The target is an RNA polymerase sigma-70 region 4 domain-containing protein from Ligilactobacillus.

Target sequence: MTLTKHEKQICDNVRYFFKHDFERYSQLAELADLKSVRYDATNSSTNINRQEDKVIDASYYQEITDTVIEVVERIQDKRLKSVIKYRYFEHLSVWRISERMQYSESTIKQLINKALLLFAEMLAIITDIDLRKDDYIEKH

Starting minibinder: SEREFEKMQIQIAFYIMRSNRRAKDPKAKEELAALLEEADNATTIDQLKAVEAKTYAVVKKYSQ

Structure prediction before any mutation:
């Protein structure tokens, strides 16, 4: 029921990550991919090095984006997976999620918090992004 | 311990999935998908280490 101060900070860091960092990475991945396609259509053999640079840039942001999506998809508890997808991929309000899943809003908030803590742990295992650091928001 | 096993299982599964995304040969993707299932079905750390070793071999085989 009650989160510790540290757990609250982790949840805030994960919320910030989804709303600011993940959205930015997703947009950069899409933009870099579009530029790569147009660049290929207009260029010669000297563009091989530039295409590799563009592919590397798109690969970097796409890798982070794909990893985040996969972390969420690998959450074993189906309730935790569903609430984080509804809240952060579909952008549904807590009220809308409670309606769809037939749980109280209080229960949905608790499930979201548990999902955010689990997401932070999993992400820190497989990437160098550690959302459990108290100063994450200040540095990002 | 059980926590160590779960952490290693997550790490290996994601390594396999990243390798699958980077692979261009459909045969490599098929072998990596099978290894992901093997990692998910593993019950011991030694089994996970075997899956990891097989994954390295597949990546090397198709990188040439």
């Amino acid at each position: 029921m009650t989160l510790t101060k540290h757990e609250k900070q982790i949840c805030d860091n994960v919320r910030y990550f989804f709303k600011h960092d993940f959205e930015r990475y997703s947009q950069l991945a899409e933009l870099a991919d579009l530029k790569s396609v147009r660049y290929d259509a207009t260029n010669s053999s000297t563009n091989i090095n530039r295409q590799e640079d563009k592919v590397i840039d798109a690969s970097y942001y796409q890798e982070i984006t794909d990893t985040v999506i996969e972390v969420v998809e690998r959450i074993q508890d189906k309730r935790l997976k569903s609430v984080i997808k509804y809240r952060y991929f579909e952008h549904l309000s807590v009220w809308r999620i409670s309606e769809r899943m037939q749980y109280s809003e209080s229960t949905i908030k608790q499930l979201i918090n548990k999902a955010l803590l689990l997401f932070a742990e999993m992400l820190a295992i497989i990437t160098d992004i550690d959302l459990r650091k108290d100063d994450y928001i200040e540095k990002h | 311990s059980e926590r160590e096993f779960e952490k290693m299982q997550i790490q290996i599964a994601f390594y396999i999935m990243r390798s699958n995304r980077r692979a261009k040969d459909p045969k490599a993707k098929e072998e990596l998908a099978a290894l992901l299932e093997e990692a998910d079905n593993a019950t011991t750390i030694d089994q996970l280490k075997a899956v990891e070793a097989k994954t390295y071999a597949v990546v090397k085989k198709y990188s040439q």

All structures and binding outcomes here are computed predictions, and none has been measured.

## Step 1: M17L

M17, on the binder's first helix, rests against the target's E70 and R74. What happens when leucine takes its place?

The modelled interface improves, and M17L joins the parent, the design that each new edit builds on. L17 packs against E70. Leucine is less flexible than methionine and suits a helix, so it may settle more readily against the glutamate's carbon chain.

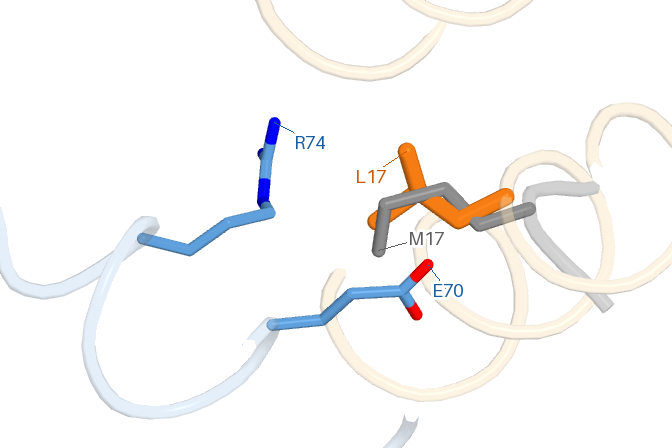
M17L beside target E70 and R74, with the old side chain in gray, the new one in orange and target residues in blue. The close-ups each come from a single predicted structure, whose polar contacts are dashed; a bond that most other predictions lack is treated as absent in the text.

## Step 2: Q11K

On the same helix, Q11 touches the target's I125. Does it matter if this neutral side chain becomes a charged lysine?

The prediction is about level, so the parent keeps Q11. K11 also touches I125, probably because both residues offer a similar stretch of carbon below a polar tip.

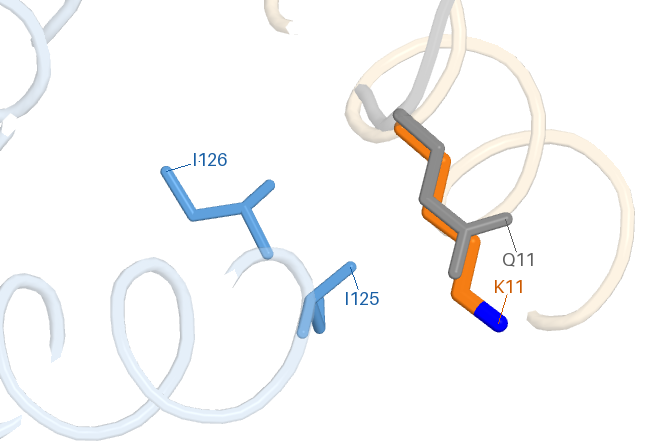
Q11K with target I125 and I126.

## Step 3: F14H

The binder's F14, midway along the first helix, lies against target E70, V71, R74 and I126. How does a smaller, more polar ring fare there?

F14H scores far below the parent and is set aside. The binder can no longer be placed reliably on the target, leaving no trustworthy contacts to explain why.

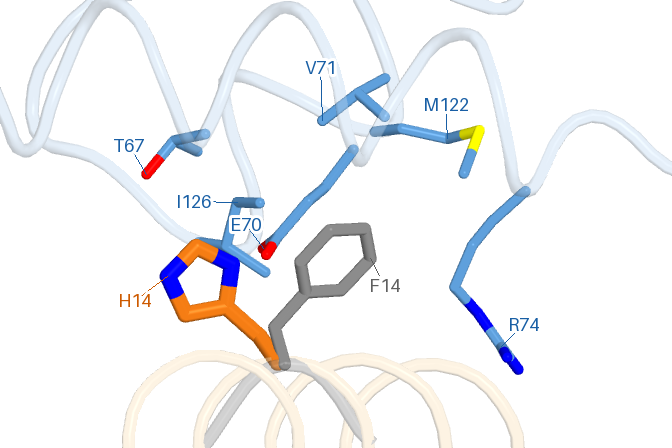
F14H overlaid on the parent's pose, among target residues including E70, V71, R74 and I126.

## Step 4: F14G

What if the side chain meeting the target's E70, V71, R74 and I126 is removed altogether?

F14G brings a large predicted loss, and the binding arrangement becomes uncertain. Glycine offers almost no packing surface and tends to loosen helices, and either effect could contribute.

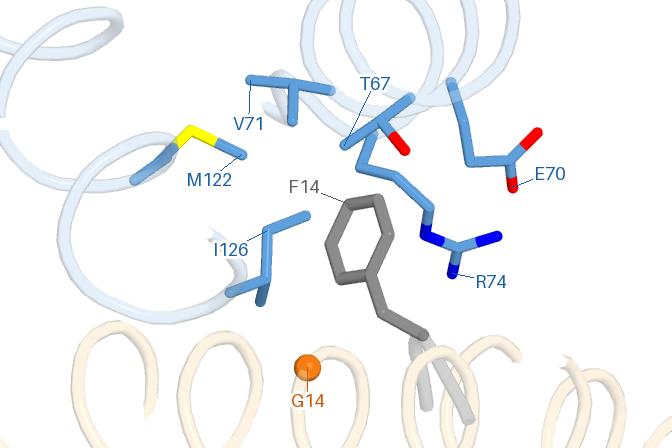
F14G with target T67, E70, V71, R74, M122 and I126.

## Step 5: F14Y

Tyrosine keeps the ring that F14 sets against target E70, V71, R74 and I126, and adds a hydroxyl. What difference does that make?

The modelled interface deteriorates sharply, with no dependable pose. The hydroxyl may be hard to accommodate, since it lengthens the side chain and needs a hydrogen-bond partner.

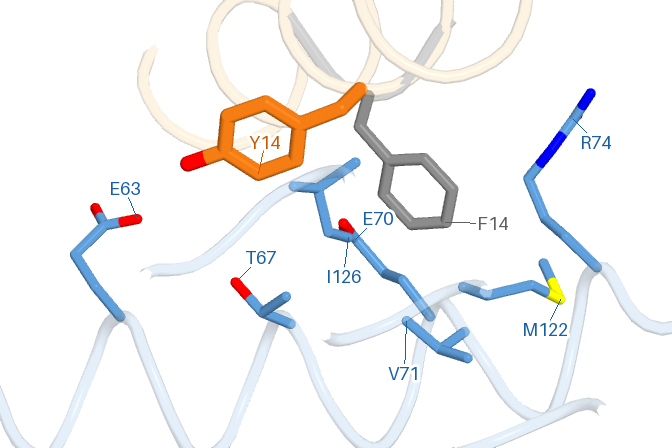
F14Y overlaid on the parent's pose, near target T67, E70, V71, R74 and I126.

## Step 6: R21S

Near the end of the first helix, R21 forms salt bridges with the target's E63, D66 and E70, and also leans on D66. How does a small, neutral serine compare?

R21S comes out far behind in the prediction, which finds no convincing placement for it. Serine has neither the charge nor the reach to engage this acidic cluster, a likely reason for the loss. R21 stays.

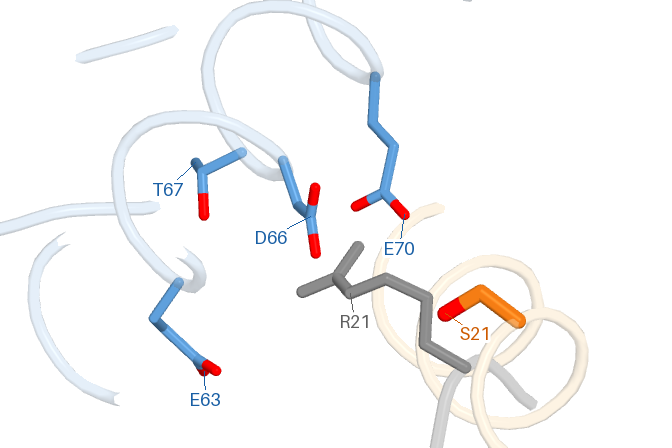
R21S with target E63, D66, T67 and E70.

## Step 7: F14I

Isoleucine is hydrophobic like phenylalanine, but branches next to the backbone. What does it do at the binder's position 14, where the ring meets target E70, V71, R74 and I126?

The result is a large predicted loss and an uncertain pose. Hydrophobicity alone seems insufficient here, perhaps because a branched chain fits differently from a flat ring.

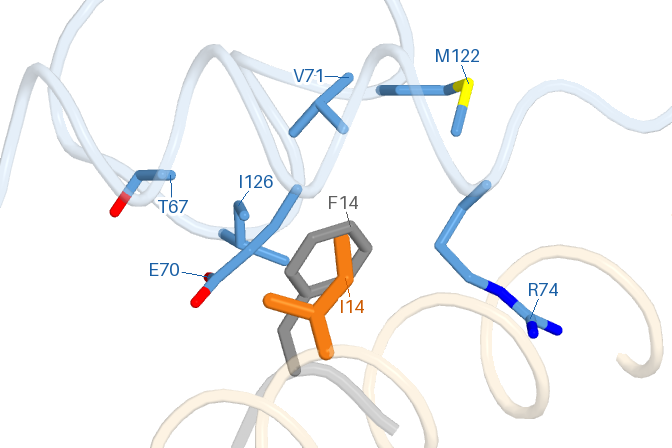
F14I among target residues including E70, V71, R74 and I126.

## Step 8: F14L

Leucine branches farther out and favors helices more than isoleucine does. Can it take over F14's contacts with target E70, V71, R74 and I126?

F14L scores far below the parent, which retains F14. No reliable pose emerges. Since leucine is comfortable in a helix, side-chain shape is a likelier cause than helix stability.

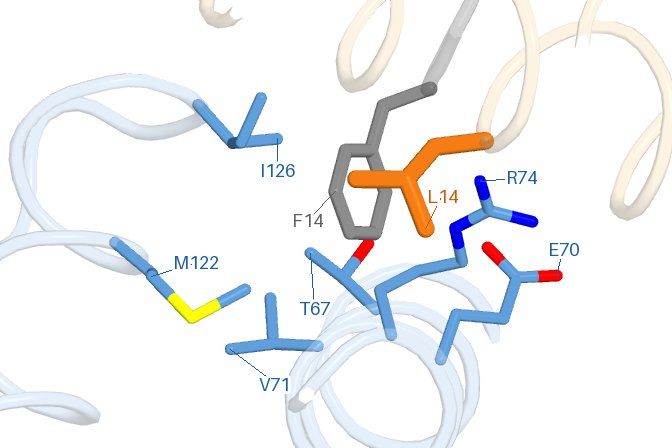
F14L with target T67, E70, V71, R74, M122 and I126.

## Step 9: K7I

Early in the first helix, K7 lies against the target's I125. What comes of exchanging this lysine for isoleucine?

K7I comes out ahead in the prediction, so the parent is now K7I+M17L. I7 touches the same I125. The gain plausibly comes from giving that hydrophobic residue a compact, nonpolar partner in place of a flexible, charged one.

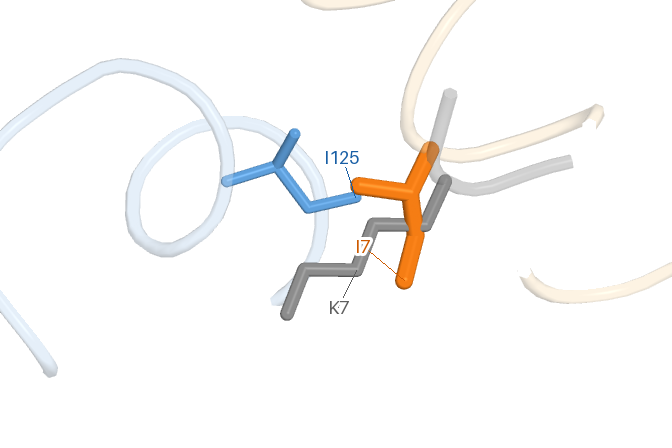
K7I beside target I125.

## Step 10: Q11V

The binder's Q11 also rests on target I125. How does a small, nonpolar valine do in its place?

The modelled interface deteriorates, and Q11 stays. V11 only grazes I125. Glutamine and lysine both reach it, which suggests that length counts for more than hydrophobicity at this position.

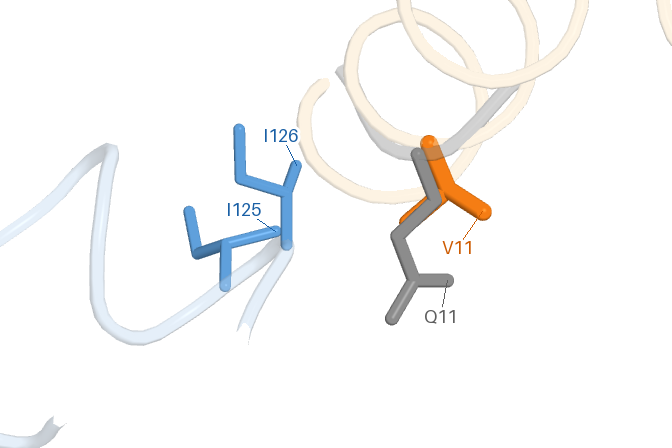
Q11V with target I125 and I126.

## Step 11: K24I

K24 sits in a binder loop and has no consistent contact with the target. Does changing it to isoleucine have any effect?

K24I scores below the parent and is dropped. I24 makes no lasting target contact either, so the interface contacts do not explain the loss.

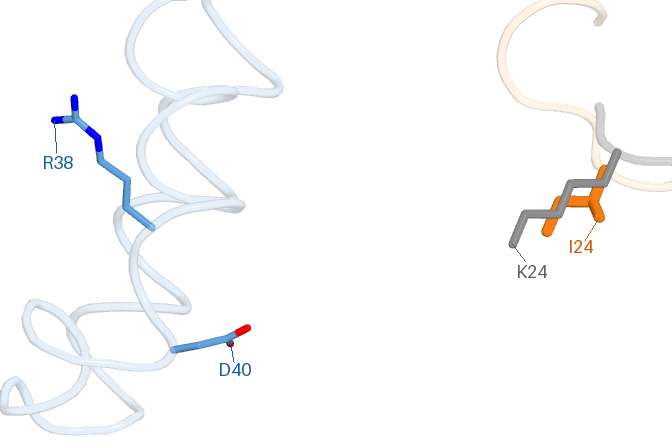
K24I with the target's R38 and D40.

## Step 12: K24Y

What about replacing the same loop lysine, which lacks a regular target partner, with an aromatic tyrosine?

K24Y gives a large predicted loss, and the binder's position becomes uncertain. Both replacements remove a positive charge and add hydrophobic surface, so an indirect effect on the loop or on overall electrostatics is possible. The parent keeps K24.

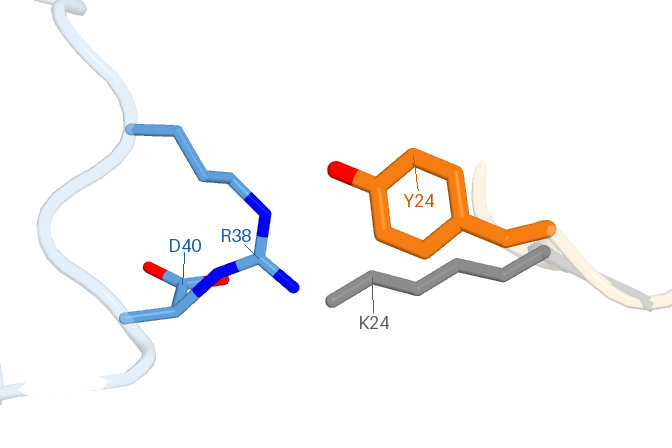
K24Y overlaid on the parent's pose, with the target's R38 and D40.

## Step 13: F14H

In the K7I+M17L parent, F14 contacts target E70, V71, R74, M122 and I126. How does histidine fare in this background?

It scores far above the parent, and K7I+F14H+M17L is carried forward. H14 packs against the target's T67, E70 and I126 and forms a hydrogen bond to E70. A compact ring that can both pack and donate a hydrogen bond seems to suit this partly acidic, partly hydrophobic site.

That cannot be the whole explanation, because the same edit brings a large predicted loss in step 3. The two parents differ only by K7I. Perhaps I7 steadies the helix enough for histidine to find its partner, whereas with K7 the binder depends more on phenylalanine's packing.

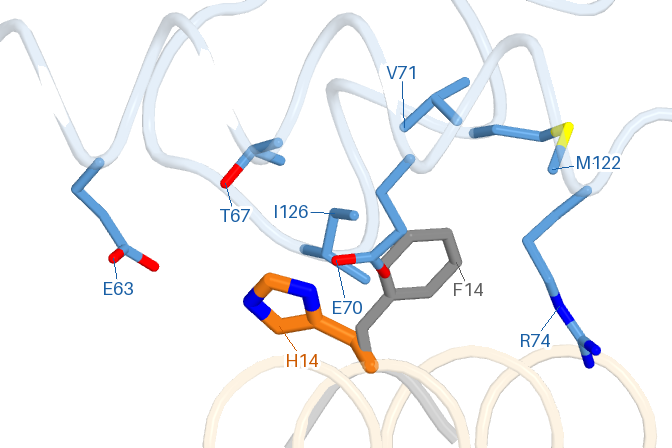
F14H among target residues including T67, E70 and I126.

## Step 14: I7W

The binder's I7 sits against target I125. What happens with tryptophan's much larger hydrophobic surface?

The modelled interface deteriorates severely, leaving no clear binding arrangement, and I7 stays. With isoleucine ahead of both lysine and tryptophan in their respective comparisons, the site appears to prefer a nonpolar side chain of moderate size.

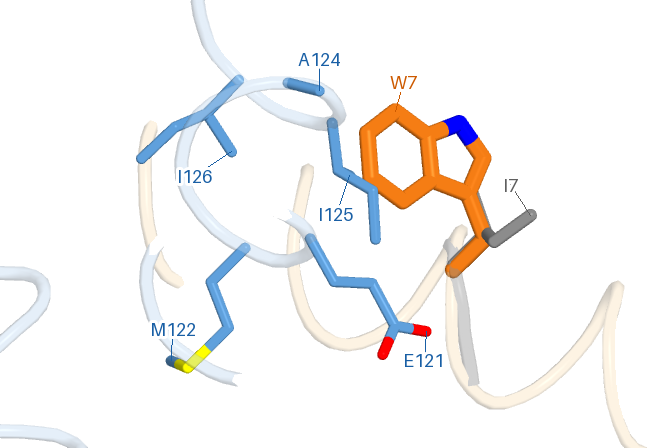
I7W overlaid on the parent's pose, with target E121, M122, A124, I125 and I126.

## Step 15: I10E

One helical turn along, the binder's I10 also touches target I125. How does a negatively charged glutamate compare?

I10E comes out far behind in the prediction and cannot be placed with confidence. The edit probably trades a hydrophobic contact for a charge that is costly to shield from water, on an already acidic face of the target.

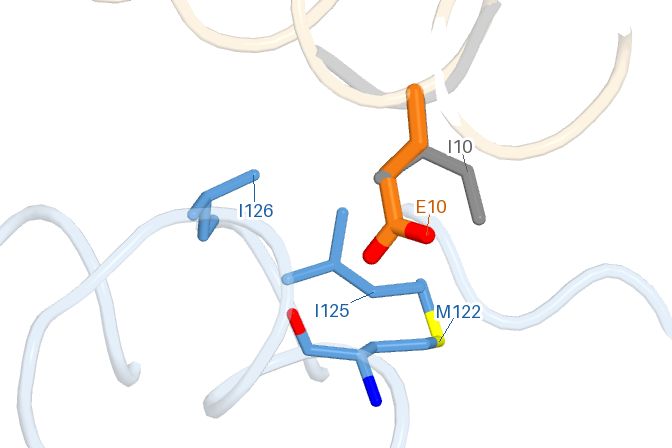
I10E with target M122, I125 and I126.

## Step 16: I10R

Arginine offers a positive charge and a longer chain. What does it do in place of I10, against the target's I125?

The predicted loss is again large, with no reliable pose, so I10 stays. Losses with both charges suggest that nonpolar packing is what this position supplies.

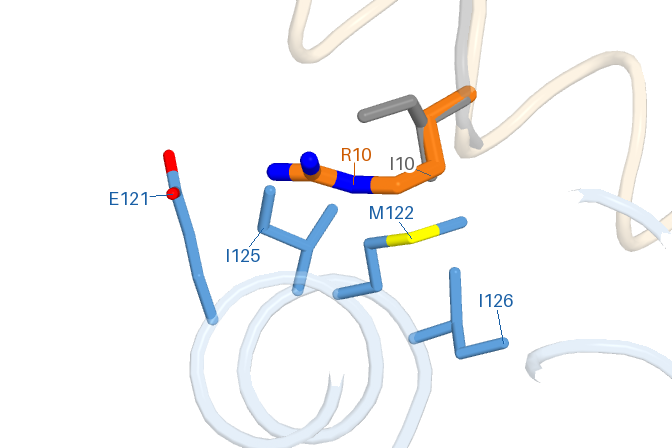
I10R with target E121, M122, I125 and I126.

## What the predictions favor

The best design in the series is K7I+F14H+M17L, which scores far above the start and has a confidently predicted interface.

Final sequence: SEREFEIMQIQIAHYILRSNRRAKDPKAKEELAALLEEADNATTIDQLKAVEAKTYAVVKKYSQ

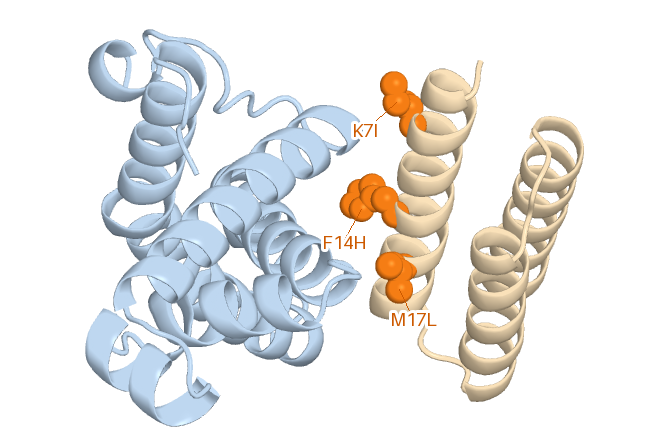
The whole final complex, with the target in pale blue, the binder in pale orange and the side chains that differ from the start as orange spheres.

The predictions favor a binder helix that runs from nonpolar contacts to positive charges. At one end, binder I7, I10 and Q11 gather around target I125. Isoleucine is preferred at 7 and 10, while 11 seems to need the reach of glutamine or lysine. In the middle, L17 lies against target E70 and R74, and H14 hydrogen-bonds to E70. Histidine is favored only alongside I7; with K7, phenylalanine leads every alternative tried.

At the other end, R21 supplies a long, positive side chain to target E63, D66 and E70. Binder R18 packs against E63, and binder R22, R3 and D40 form salt bridges with target E63, E121 and R74 respectively, though R3 also sits near the target's like-charged R132. No edit tests these four binder positions.

The predictions argue against great bulk at binder position 7, charge at 10, a short side chain at 11, giving up the arginine at 21, and hydrophobic replacements for the loop's K24.